Engineer: The target is a putative endonuclease from Pseudomonadota: MTWLVYLLECADGSYYAGITNRLEHRLEAHNSGEGARYTRSRRPVTVIATQTHSDRSEASKAEARLKRLPRSQKRAFFET

The starting nanobody, numbered sequentially along its chain, is: DVQLVESGGGLVQPGGSLRLSCAASGFTISTAHMGWFRQAPGKEREFIGAILRGVGSTYYAVSEKGRFTISRDNSKNTLYLQMNSLRPEDTAVYYCAARTSKNFIVSENAMDYWGQGTLVTVSS

The two are predicted to dock like this:
Amino acid sequence: MTWLVYLLECADGSYYAGITNRLEHRLEAHNSGEGARYTRSRRPVTVIATQTHSDRSEASKAEARLKRLPRSQKRAFFET
Amino acid sequence: DVQLVESGGGLVQPGGSLRLSCAASGFTISTAHMGWFRQAPGKEREFIGAILRGVGSTYYAVSEKGRFTISRDNSKNTLYLQMNSLRPEDTAVYYCAARTSKNFIVSENAMDYWGQGTLVTVSS
């Protein structure tokens, strides 16, 4: 089952990272205020990057690596 | 050799609809992230939306506000952009692009392959 690590840009310019196997639903949840506390107050959010993984475990490992990066390096995570 | 060839552009009146096609060869489109971009005269190329490799999740630039729909037909190895409620400001050259990495990022510099573009003119 395909899982995605995703990066959102929030209305205030900040980034939010997550994982999902249903991107459209997850994005709708964020923008409807049912996604996460961080994004609820920073709507609208847009997807600026994704990374495809074969399962949830690999996506979670990648998400953890992404979250540890400083903001200035998060976009570069997806540019290779 | 990878090749992307856009078609379906032309002259359309405001309020009209148009479907663009992007025929791919040299790879199977479901194995790549596919995107649509456009460039209006004198403007930078802008992202419209993407359909992701595999199951084909889609997402769009906020500015499109539901007027455009991306789809693909894997049996024809072809990407589509359905454009509705067209306005003069939609006048641009429309490009399809592909990225074969597991990564997708909204950046023209990250795309591996580009089509030559198809002109859409929206005018009365």

Analyst: Every structure and outcome here is a model's prediction, with nothing measured experimentally.

Engineer: What does N103E, in the binder's CDR3, do?

Analyst: It ranks lower. N103 hydrogen-bonds to target Q51 and rests against target F78, whereas the mutant cannot be placed reliably. A negative charge may suit that spot less than a neutral amide.

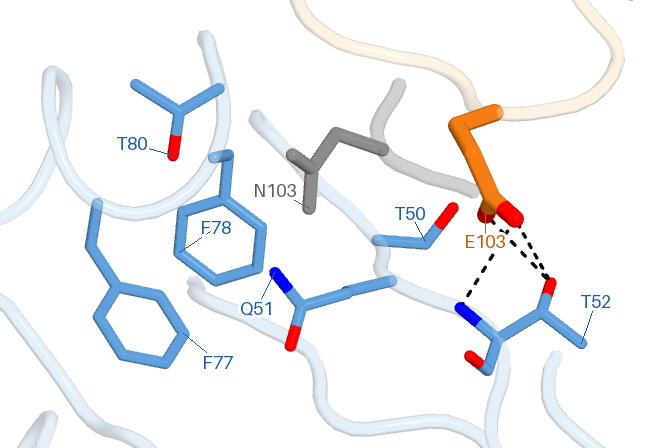
N103E near target Q51, F78 and T80, with the old side chain gray, the new one orange and target residues blue. These views use one predicted model apiece and draw its polar contacts as dashes; the text goes by what most predictions agree on, which may be fewer bonds.

Engineer: And T100R, in the same loop?

Analyst: It is predicted to be beneficial and becomes the current lead. Neither residue holds a target contact, so the contacts leave the gain unexplained.

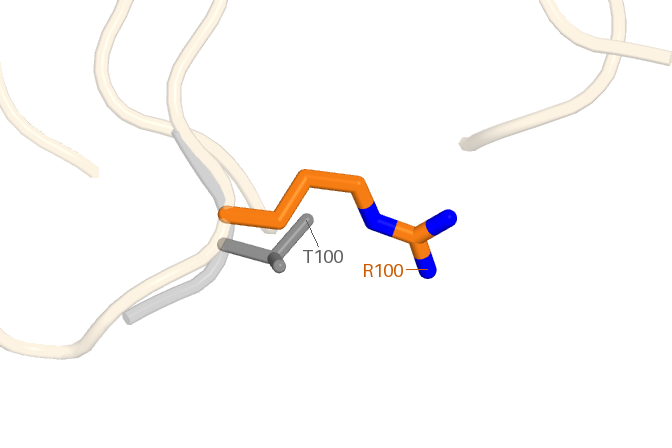
T100R, with no target residue close enough to draw.

Engineer: What about V55G in CDR2?

Analyst: It is predicted to be neutral, and valine stays. Neither residue engages the target consistently.

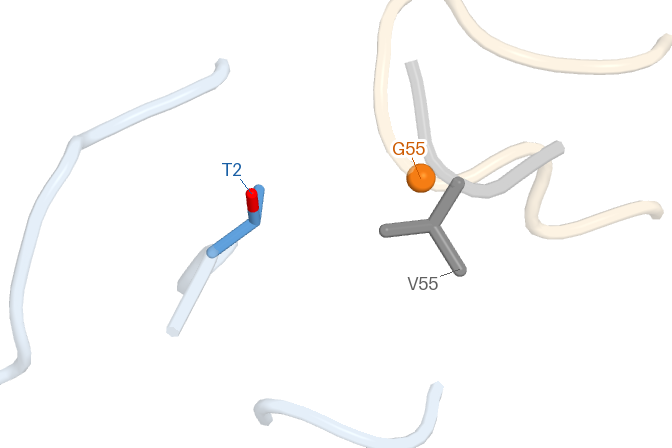
V55G beside target T2.

Engineer: How does L52Y/F104N, spanning CDR2 and CDR3, fare?

Analyst: It ranks far lower. Binder L52 lies against target L4 and T50, and binder F104 pairs its backbone with T50. The mutant has no dependable binding geometry. Crowding by tyrosine or loss of the phenyl ring could be responsible.

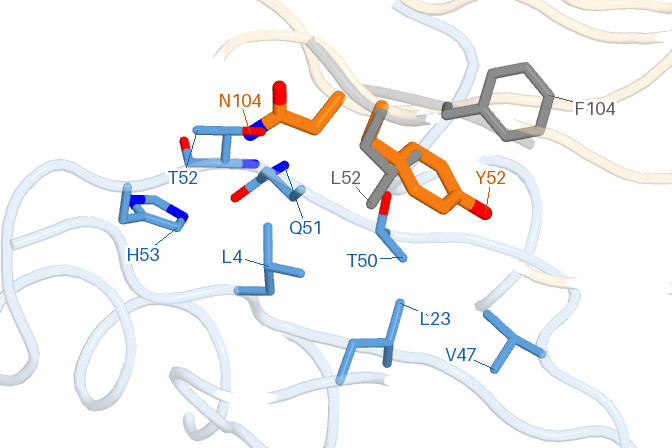
L52Y/F104N laid onto the earlier pose, near target L4, L23 and T50.

Engineer: What happens with V106P/N109S in CDR3?

Analyst: It is far superior by the score, and both substitutions join the current lead. V106 has a backbone hydrogen bond with target I48, while proline, lacking an amide hydrogen, only grazes target V47 and I48. Position 109 has no lasting contact either way. Elsewhere, binder Y59 trades target L23 for L27 and gains a hydrogen bond to the V47 backbone. Proline may stiffen the loop favorably, but this pair cannot separate the effects.

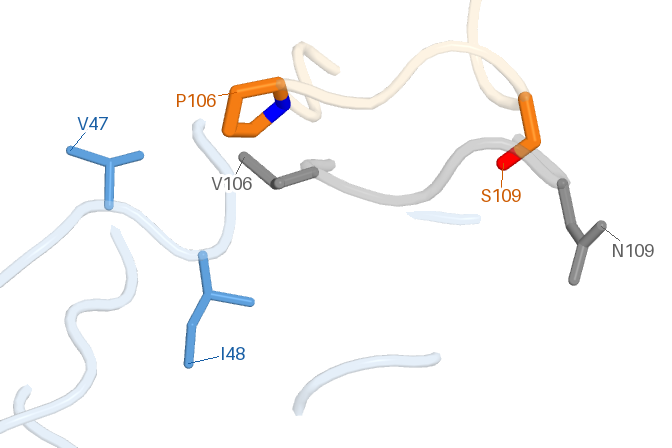
V106P/N109S with target V47 and I48.

Engineer: And R53T/N103Y, in CDR2 and CDR3?

Analyst: That is predicted to be strongly deleterious. In the lead, R53 leans on target T52, and N103 hydrogen-bonds to target Q51 and the F78 backbone. The mutant's placement is uncertain, and either substitution could be the cause.

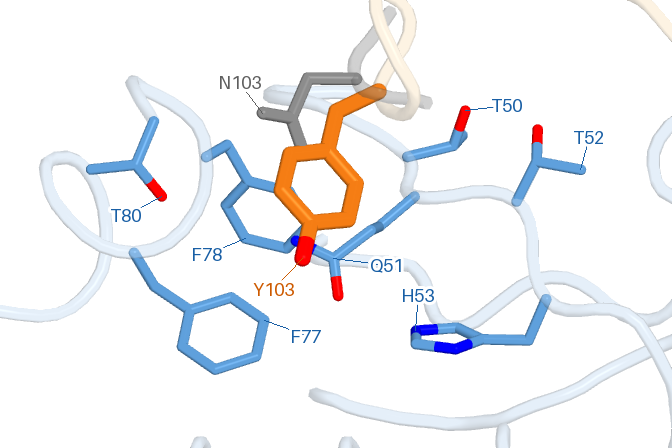
N103Y laid onto the earlier pose, near target Q51, T52 and F78.

Engineer: What does S57L do in CDR2?

Analyst: It is expected to reduce affinity sharply. Serine hydrogen-bonds to E24 and the L23 backbone on a target helix. Leucine has no hydroxyl and meets target L4 and N21 instead, while binder Y59 loses its bond to target V47. A small polar residue seems to fit better.

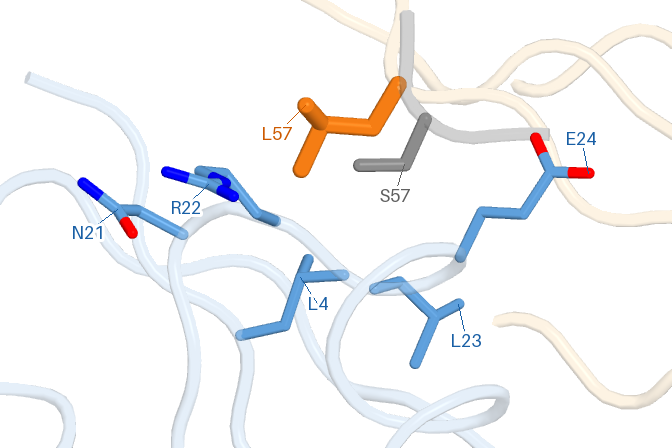
S57L among target L4, N21, L23 and E24.

Engineer: And nearby Y59W?

Analyst: It is inferior by the score. Tryptophan spreads over target L23 and V47 through T50, but gives up tyrosine's L27 contact and V47 backbone bond. Broader packing apparently fails to compensate.

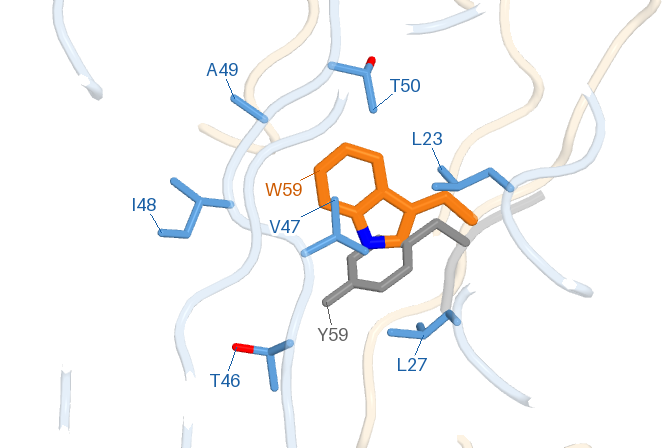
Y59W with target L23, L27 and V47 through T50.

Engineer: How about E108S in CDR3?

Analyst: This mutant ranks higher and becomes the current lead. Neither residue has a persistent target contact, and binder R53 loses its contact with target T52, so the interface offers no clear reason.

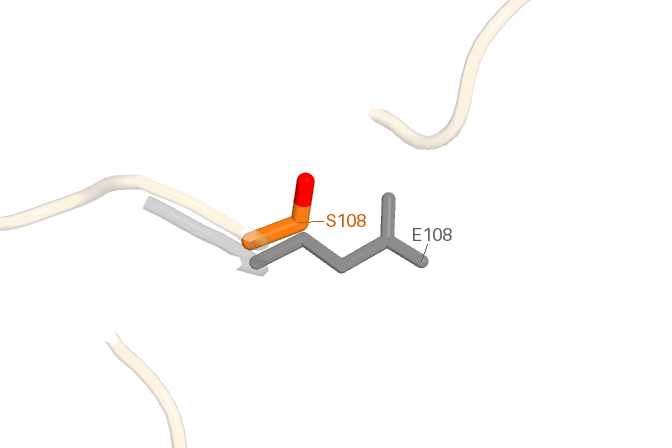
E108S, with no target residue within drawing range.

Engineer: What does N103Y do alone?

Analyst: It ranks far lower. Asparagine now hydrogen-bonds to target Q51 and the backbones of F78 and T80, and with tyrosine no reliable complex emerges. The ring is probably too large for that polar niche.

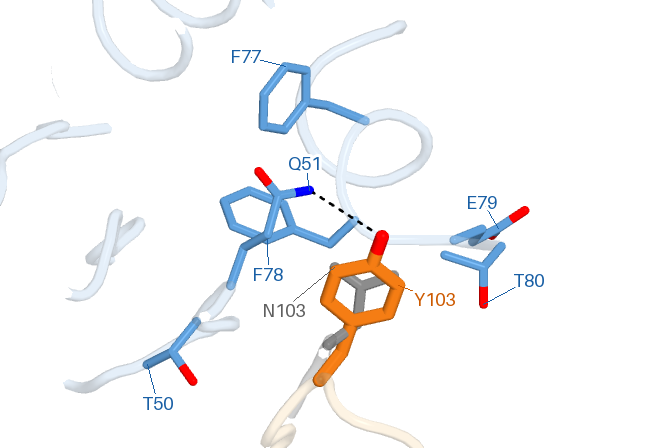
N103Y near target Q51, F78 and T80.

Engineer: And P106V/S108E, restoring the starting residues there?

Analyst: It is far inferior by the score. Valine regains its backbone bond with target I48, but binder S57 loses its bond to target E24, and binder N103 its bond to the target F78 backbone. The drop exceeds the earlier gain from E108S, suggesting that proline matters too.

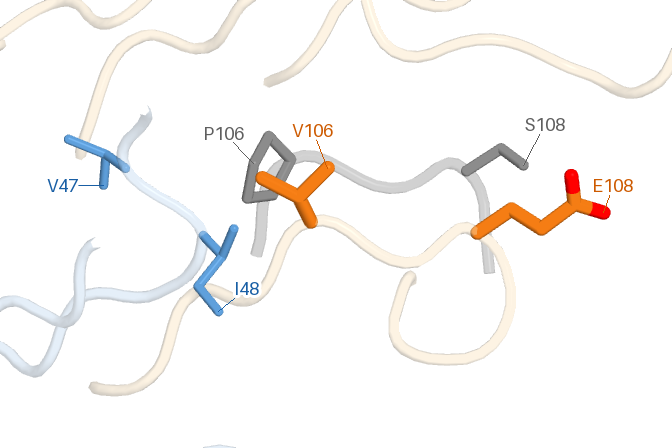
P106V/S108E with target V47 and I48.

Engineer: What about F104R in CDR3?

Analyst: It is expected to reduce affinity greatly. F104 pairs with the backbone of target T50, while the mutant finds no trustworthy placement. Arginine has the same backbone groups, so the phenyl ring may help shape the loop.

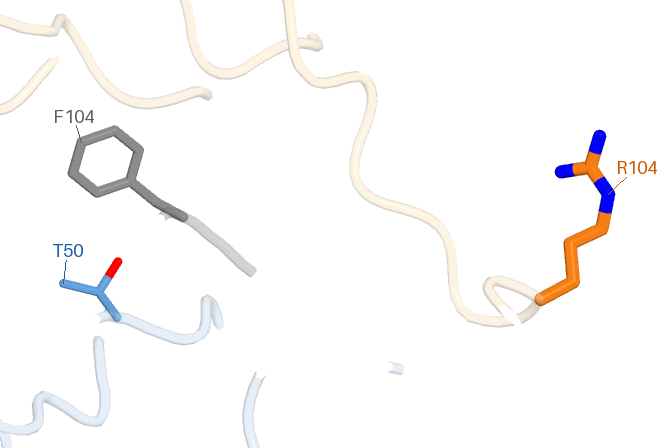
F104R laid onto the earlier pose, beside target T50.

Engineer: How does N103S compare?

Analyst: It ranks far lower. Serine keeps the contacts with target Q51 and F78 but misses the T80 backbone, and binder T58 replaces S57 in bonding to target E24. Asparagine's reach may be what matters.

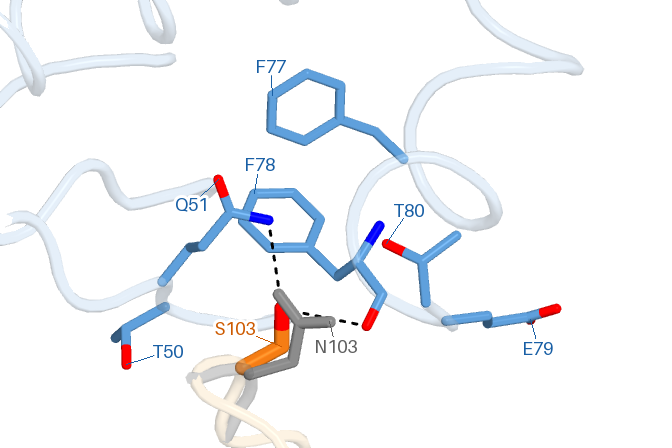
N103S among target Q51, F78 and T80.

Engineer: And Y59G in CDR2?

Analyst: The prediction is strongly deleterious. Glycine removes the side chain that meets target L27 and V47, and the binding geometry becomes uncertain. Tyrosine looks like an anchor.

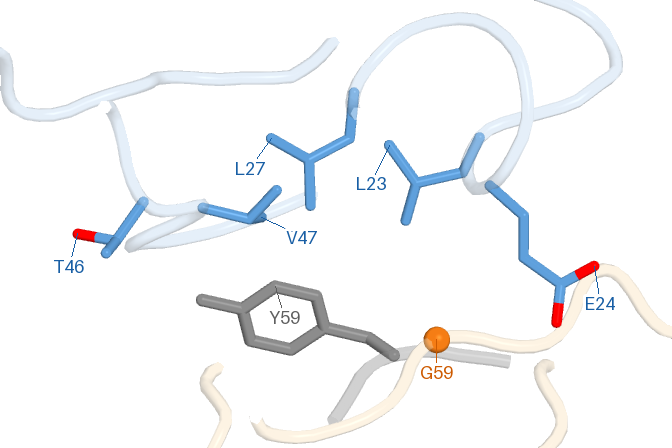
Y59G near target L23, L27 and V47.

Engineer: What comes of L52I/P106S?

Analyst: It is far inferior by the score. Isoleucine firms up leucine's faint contacts with target L4 and T50, and serine hydrogen-bonds to target I48, which proline only brushes. However, binder Y59 loses its target L27 contact and V47 bond, and binder N103 its bond to target F78. Those losses may outweigh the gains, though neither substitution is isolated.

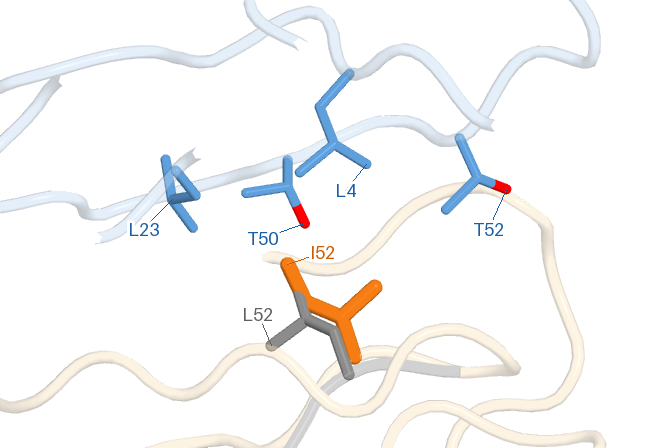
L52I with target L4, L23 and T50.

Engineer: And F104Y?

Analyst: It ranks far lower. Only a hydroxyl is added, yet the arrangement that pairs this backbone with target T50 is no longer predicted reliably. The contacts do not show why.

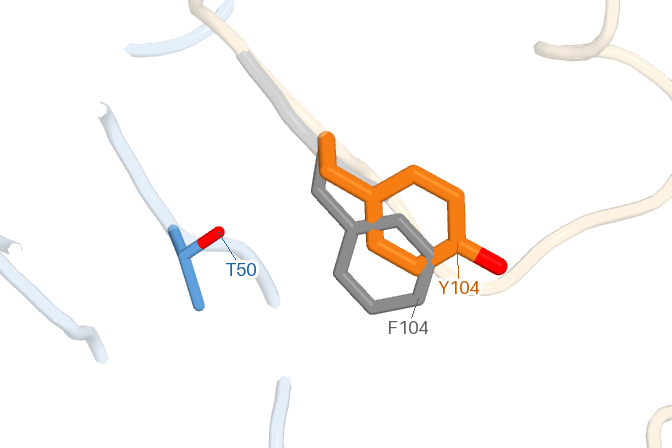
F104Y laid onto the earlier pose, beside target T50.

Engineer: What does H33S do in CDR1?

Analyst: It is predicted to be deleterious. Histidine only skims target T52, and serine has no stable contact. Binder S57, Y59 and K102 lose hydrogen bonds to target E24, V47 and T52, respectively, so histidine may support the neighboring loops.

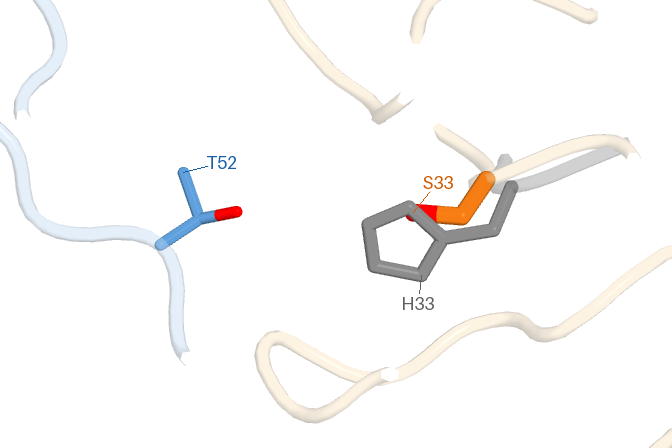
H33S beside target T52.

Engineer: Which design ranks highest overall?

Analyst: T100R/V106P/E108S/N109S ranks far above the start, with a confidently predicted interface: DVQLVESGGGLVQPGGSLRLSCAASGFTISTAHMGWFRQAPGKEREFIGAILRGVGSTYYAVSEKGRFTISRDNSKNTLYLQMNSLRPEDTAVYYCAARRSKNFIPSSSAMDYWGQGTLVTVSS

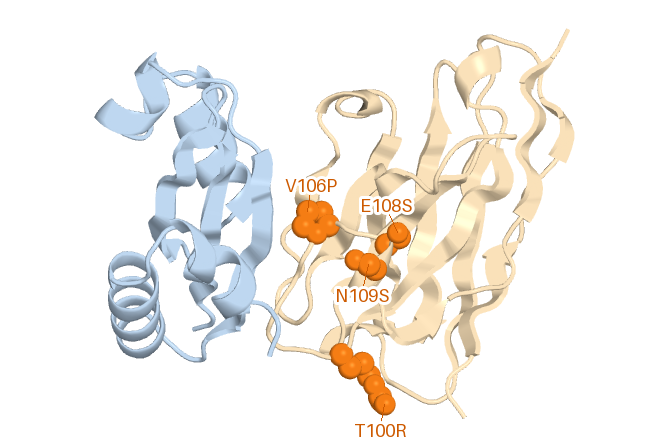
The final complex, with the target pale blue, the binder pale orange and side chains differing from the start as orange spheres.

Engineer: So what does this target want from a binder?

Analyst: The predictions favor a CDR3 that runs along the target strand, with binder K102 and F104 pairing backbones with target T52 and T50. Phenylalanine is preferred at 104, even over tyrosine. At 103, asparagine links target Q51, F78 and T80, and outranks the charged, bulkier and shorter alternatives tried. In CDR2, they favor a small hydroxyl side chain at 57 for target E24, and tyrosine at 59 for target L27 and the V47 backbone.

Around that core, they favor binder H33, R100, S108 and P106, the last introduced alongside S109, although these have little or no direct contact. They disfavor replacing N103 or F104, and adding packing at 57, 59 or 106 at the expense of the core hydrogen bonds.